The starting design is a 64-residue minibinder whose three helices rest against a protein-tyrosine-phosphatase from an Actinomycetes bacterium.

Starting design: MSLRERFKRTLERMVERQGRAGIYQFALKASKRTDLSPEERAELRQIIREAREEYERREREAAQ

Target: MAPDSPRIMSVCSGNICRSPSMEVVIRYYFPGVEHGSSGTGNWHVGQGASREAVATWEDRGYQHDHRAQQFHPRFFEEFDLILVADSGHMKAVRAMAPNDDALAKIHYLREFDLEADGEVDLADPYYGTRKDYEEVFDIIERSVSELHRRLQENL

Computed backbone of the complex, before any changes:
Amino acid sequence: MAPDSPRIMSVCSGNICRSPSMEVVIRYYFPGVEHGSSGTGNWHVGQGASREAVATWEDRGYQHDHRAQQFHPRFFEEFDLILVADSGHMKAVRAMAPNDDALAKIHYLREFDLEADGEVDLADPYYGTRKDYEEVFDIIERSVSELHRRLQENL
Amino acid sequence: MSLRERFKRTLERMVERQGRAGIYQFALKASKRTDLSPEERAELRQIIREAREEYERREREAAQ
Repeated sequence: MAPDSPRIMSVCSGNICRSPSMEVVIRYYFPGVEHGSSGTGNWHVGQGASREAVATWEDRGYQHDHRAQQFHPRFFEEFDLILVADSGHMKAVRAMAPNDDALAKIHYLREFDLEADGEVDLADPYYGTRKDYEEVFDIIERSVSELHRRLQENL
Repeated sequence: MSLRERFKRTLERMVERQGRAGIYQFALKASKRTDLSPEERAELRQIIREAREEYERREREAAQ
């Protein structure tokens, strides 16, 4: 059957650590439609994901070629959901939304994390160790799995 | 107006304003409700499915 999955844009700052990892997991759970990731900044545009992020998802059996890009307001029309990694990203992306309908598309990733206990921020592992990337990836998998479950129950 | 009619009207407005995304936003909002009976939940799923199928039908016709 043709999948009726949302097209999802994941967002962090540089688009080399958190949001590429979010996209990787989203592509696994929501096959058959366009997904993407992007950064609120532009300093890594054209670069691949960080080595530790790639190693983390490849060790878990995922595969994805990534190139960093900057978030663009056209993404509000091109995607059904916009998932942000933290409150700084939420603020930046909301500032670019052209209307209330675009605002409604924006969600924290951790809105779907049943273990968040009120925390909305996904920690930035950029300066961390491989263990920090593993912890961030665990949160991403848990959150995307729950998003998928909620949509499957109602779609 | 019945609960079913209210859900359907709300979903139709969201799809009119947001297109395809309105379906997913409605489905996510519905997933947070804890006050629905199993029968009401089943009606909700049916309403969402019908809206998706209608949206897809119109998209196919527009592409011709």

The binder's first helix meets target Asp101. Its second runs from target Asp80 across the nonpolar Leu81, Phe112 and Leu151, and its third reaches both ends of the target chain. All structures here are computed, and each mutation's effect is inferred from the predicted interface rather than measured.

Q: Is the mutant with tyrosine in place of Ala21 predicted to bind more strongly than the starting design?

A: No, far more weakly. Ala21, on the second helix, nestles against target Asp80 and Lys105. The mutant has no reliable placement, suggesting too little room for a ring.

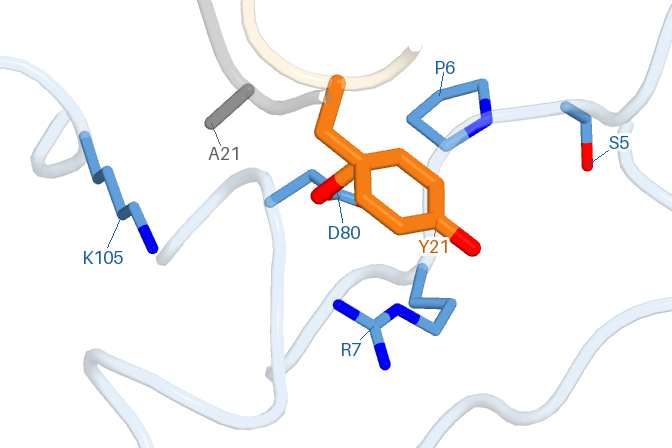
Tyrosine (orange) in place of Ala21 (gray), near target Asp80 and Lys105 (blue). Each close-up shows one of several predicted models, with close polar atoms joined by dashes; some don't hold up in repeat predictions, and the text doesn't count them.

Q: True or false: isoleucine in place of Arg20, asparagine in place of Tyr24 and glutamate in place of Lys32 strengthen predicted binding.

A: False; it gets much weaker. These second-helix mutations remove Arg20's salt bridge to target Asp80, Lys32's to target Glu111, and the ring lying over target Pro6. The new pose is uncertain, and any of these losses could matter.

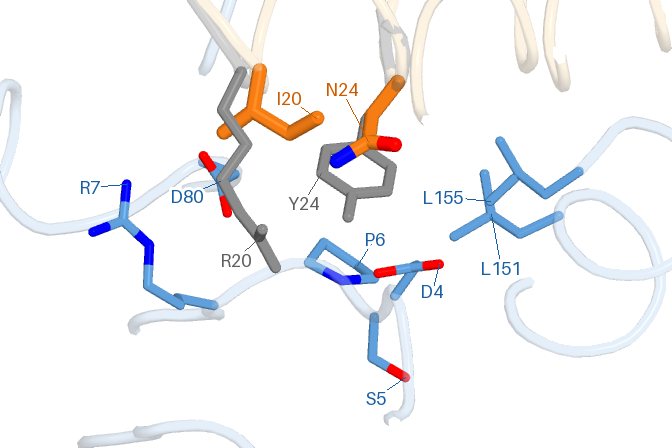
Asparagine and isoleucine in place of Tyr24 and Arg20, overlaid on the earlier pose near target Pro6 and Asp80.

Q: How would glutamate in place of Gln46 change the modelled interaction?

A: It likely wouldn't. Neither side chain keeps hold of the target from this third-helix position, and the starting design remains the parent sequence.

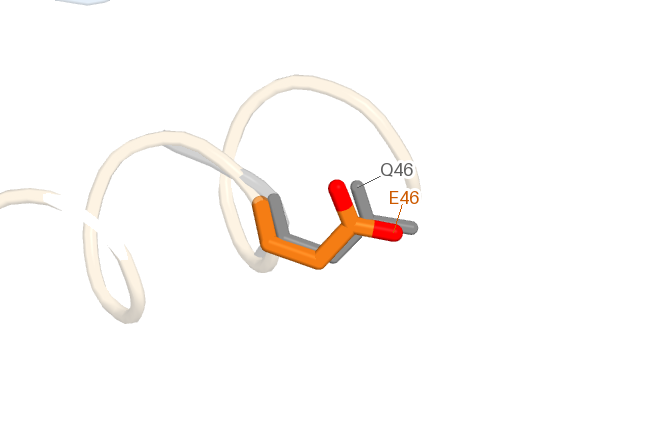
Glutamate in place of Gln46, with no target residue nearby.

Q: Do arginine in place of Gln18, valine in place of Ala27 and glycine in place of Ile48 make a stronger predicted binder?

A: No, a weaker one. In the parent sequence, Gln18 touches target Asp101, while Ala27 and Ile48 share target Leu155. Glycine may loosen the third helix, but the mutant's contacts are too uncertain to tell.

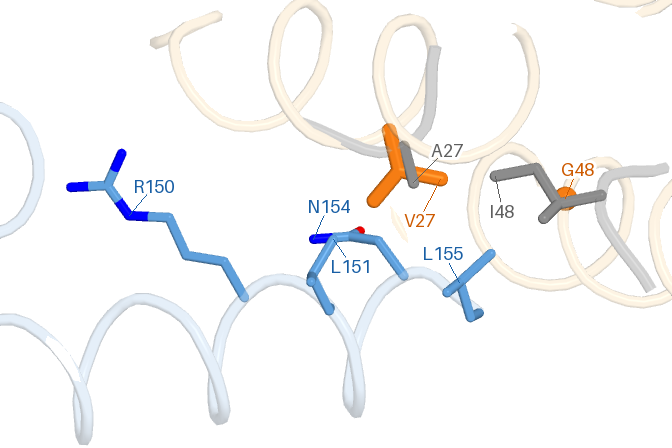
Valine and glycine in place of Ala27 and Ile48, near target Asn154 and Leu155.

Q: True or false: lysine in place of Arg17, histidine in place of Gln18 and methionine in place of Arg45 improve computed binding.

A: False; it falls sharply. Arg17 and Gln18 both engage target Asp101, the arginine through a salt bridge, and Arg45 lies against target Glu153 and Asn154. Their replacements yield no dependable pose to explain the loss.

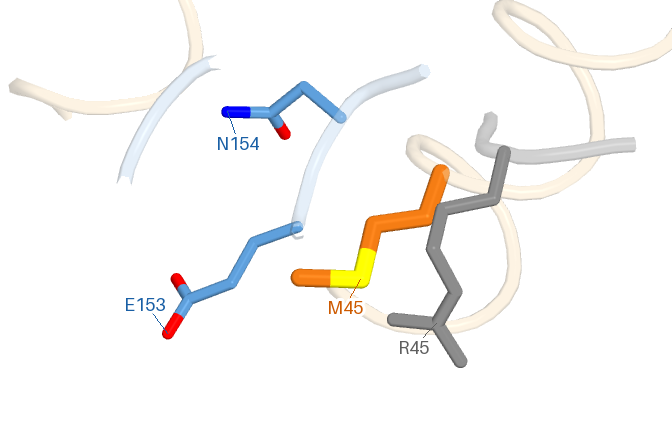
Methionine in place of Arg45, near target Glu153 and Asn154.

Q: How would methionine in place of Gln18, phenylalanine in place of Lys32 and lysine in place of Arg52 change the interaction?

A: They are predicted to strengthen it, and this mutant becomes the parent sequence. Met18 reaches target Lys105 as well as Asp101. Phe32 trades the salt bridge with target Glu111 for packing against Phe112 and Arg150, while binder Lys52 touches target Asp4 without the former salt bridge. Added nonpolar contact may help, though no single mutation can be credited.

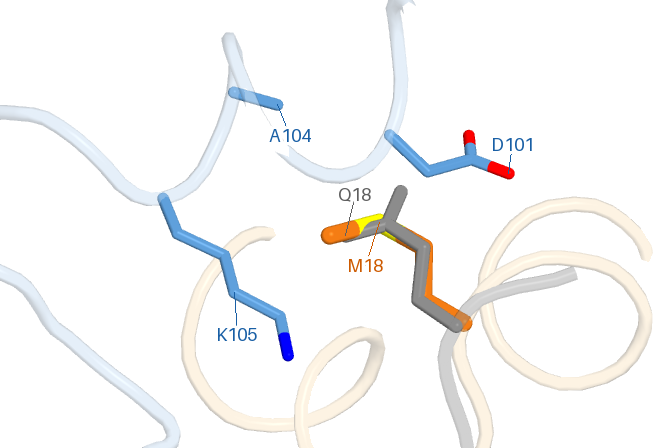
Methionine in place of Gln18, near target Asp101, Ala104 and Lys105.

Q: Is the mutant with valine in place of Tyr24 expected to bind more strongly than the parent sequence?

A: Yes, and it is carried forward. Valine keeps contact with target Pro6 and Asp80, giving up tyrosine's wider reach and its hydrogen bond to the target's Ser5 backbone. Binder Arg20 now leans on target Arg7, so a compact nonpolar side chain may let the helix settle better.

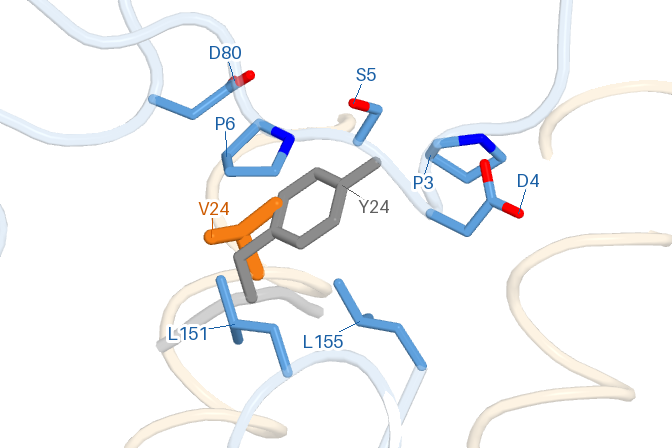
Valine in place of Tyr24, near target Pro6 and Asp80.

Q: True or false: valine in place of Arg20, arginine in place of Gln25 and alanine in place of Ile48 strengthen modelled binding.

A: False; it weakens greatly. The original side chains supply the salt bridge to target Asp80, hydrogen bonds to its backbone and to target His107, and packing against target Asn154 and Leu155. Without them, no convincing pose emerges.

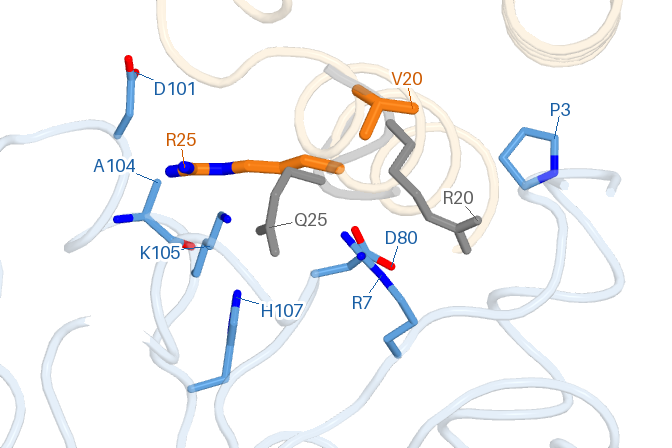
Valine and arginine in place of Arg20 and Gln25, overlaid on the earlier pose near target Asp80 and His107.

Q: How would glutamate in place of Arg20 change the predicted interaction?

A: It would weaken it. The salt bridge with target Asp80 gives way to neighboring negative charges, which probably repel, and the hydrogen bond to the target's Ser5 backbone disappears.

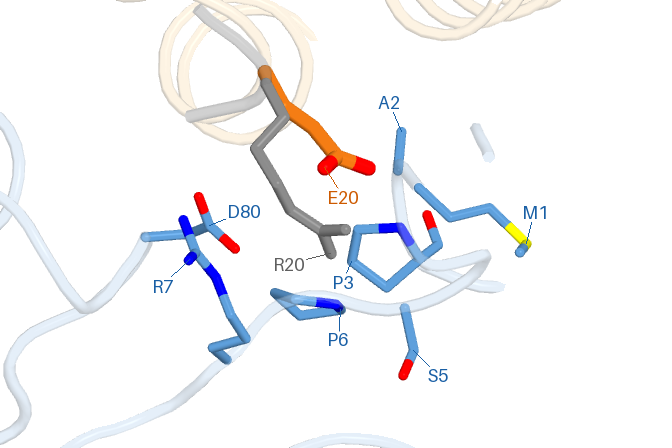
Glutamate in place of Arg20, near target Pro3, Arg7 and Asp80.

Q: Does histidine in place of Met18 make a stronger predicted binder?

A: No, a far weaker one. Methionine rests against target Asp101 and Lys105, whereas histidine finds no lasting partner, and binder Arg17 loses its packing there too. A flexible chain seems to fit better than a rigid, polar ring.

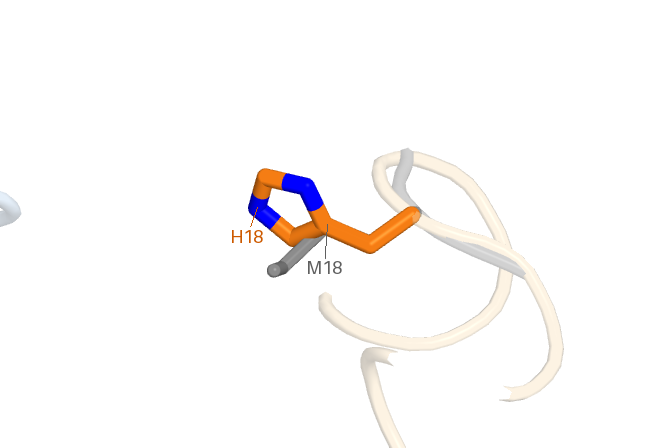
Histidine in place of Met18, with the old binder overlaid on the new pose and no target residue nearby.

Q: True or false: aspartate in place of Phe32 strengthens computed binding.

A: False; it is essentially unchanged, so Phe32 stays. Aspartate loses the packing against target Phe112 and sits near the like-charged Glu111, but a salt bridge to target Arg150 may compensate.

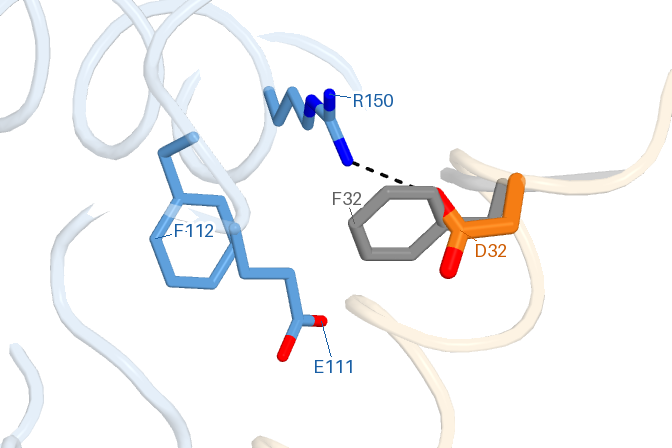
Aspartate in place of Phe32, near target Glu111, Phe112 and Arg150.

Q: How would serine in place of Gln25 change the modelled interaction?

A: It would weaken it. Glutamine hydrogen-bonds to target His107 and the Asp80 backbone. Serine only grazes target Ala104 and is probably too short to span the gap.

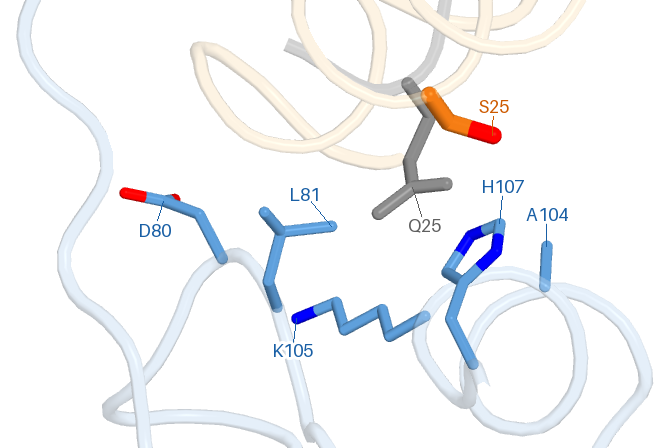
Serine in place of Gln25, near target Asp80, Ala104 and His107.

Q: Do lysine in place of Arg17, glutamate in place of Gln25 and aspartate in place of Glu56 give a stronger predicted binder?

A: No, a roughly equivalent one, and the parent sequence stands. Lys17 touches target Asp101 without the salt bridge, Glu25 keeps the hydrogen bond to target His107, and Asp56 lets go of the target's N-terminus. New contacts elsewhere, including binder Val24 against target Leu81, may offset the losses.

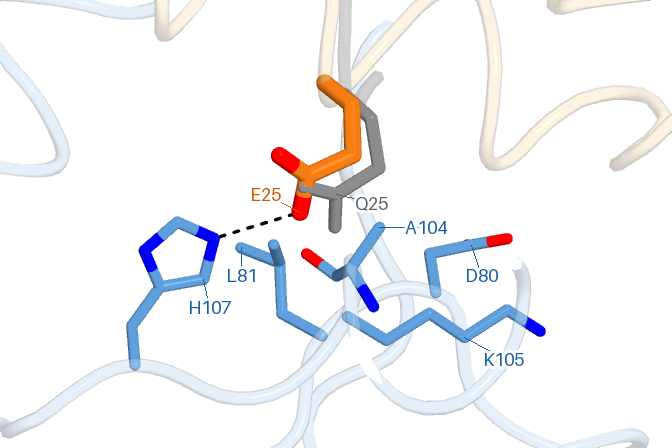
Glutamate in place of Gln25, near target Asp80 and His107.

Q: True or false: histidine in place of Val24 improves predicted binding.

A: False; it becomes much weaker. Histidine touches target Asp4 and Ser5 besides Pro6 and Asp80, but contacts elsewhere slip. Since the larger tyrosine is tolerated, size alone is an unlikely cause; histidine's polarity may suit this spot poorly.

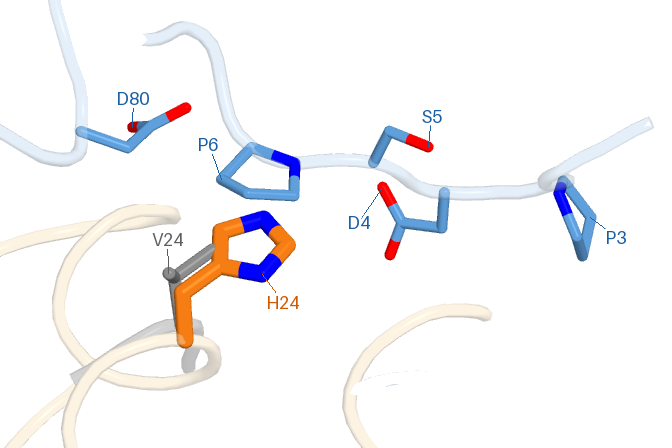
Histidine in place of Val24, near target Asp4, Ser5, Pro6 and Asp80.

Q: How would valine in place of Leu44 change the computed interaction?

A: It would strengthen it, giving a new parent sequence. Leu44, on the third helix, has no persistent target contact, and valine merely brushes target Asn154, which explains little. The benefit may be indirect, as binder Arg20 and Ala27 gain hydrogen bonds to target Met1 and Asn154, respectively.

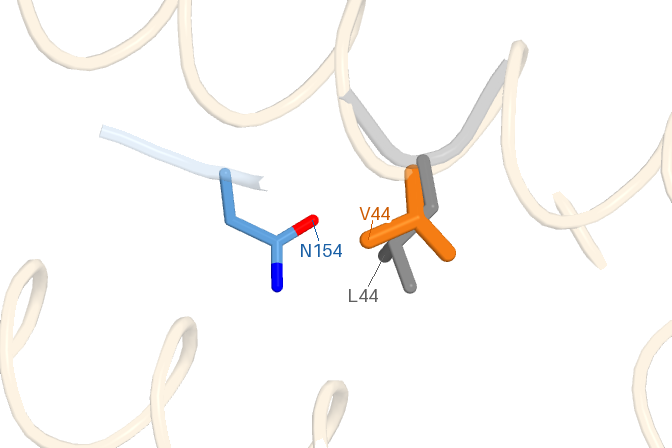
Valine in place of Leu44, near target Asn154.

Q: Is the mutant with leucine in place of Met18, glycine in place of Ala27 and arginine in place of Ser31 a stronger predicted binder?

A: No, it is far weaker. In the parent sequence, Met18 meets target Asp101 and Lys105, Ala27 meets target Leu155, and Ser31 meets target Arg150. Glycine could destabilize the second helix and arginine could repel Arg150, but without a trustworthy pose the cause stays open.

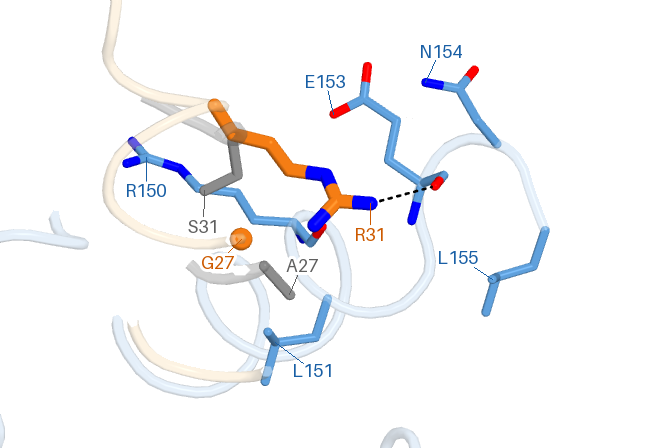
Arginine and glycine in place of Ser31 and Ala27, near target Arg150 and Leu155.

The best design carries Met18, Val24, Phe32, Val44 and Lys52. Its interface is confidently modelled, and it is predicted to bind far better than the starting design.

Final design: MSLRERFKRTLERMVERMGRAGIVQFALKASFRTDLSPEERAEVRQIIREAKEEYERREREAAQ

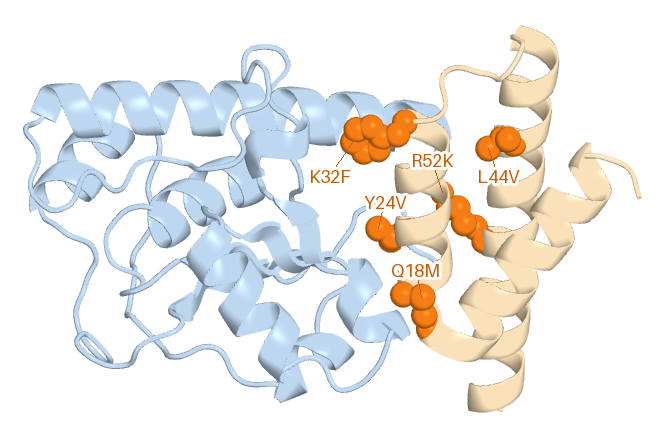
The final complex, with the target pale blue, the binder pale orange and the mutated side chains as orange spheres.

So what does this target want? The predictions favor an interface carried by the binder's second helix: arginine at 20 to pair with target Asp80, a small residue at 21, a compact nonpolar one at 24, and glutamine or perhaps glutamate at 25 to reach target His107. Binder Leu28 covers target Phe112 and Leu151, though it goes untested, and position 32 can meet target Arg150 through either packing or charge. On the flanking helices, the predictions favor methionine at 18 and valine at 44. They disfavor a bulky ring at 21, negative charge at 20, a short side chain at 25, and histidine at either 18 or 24.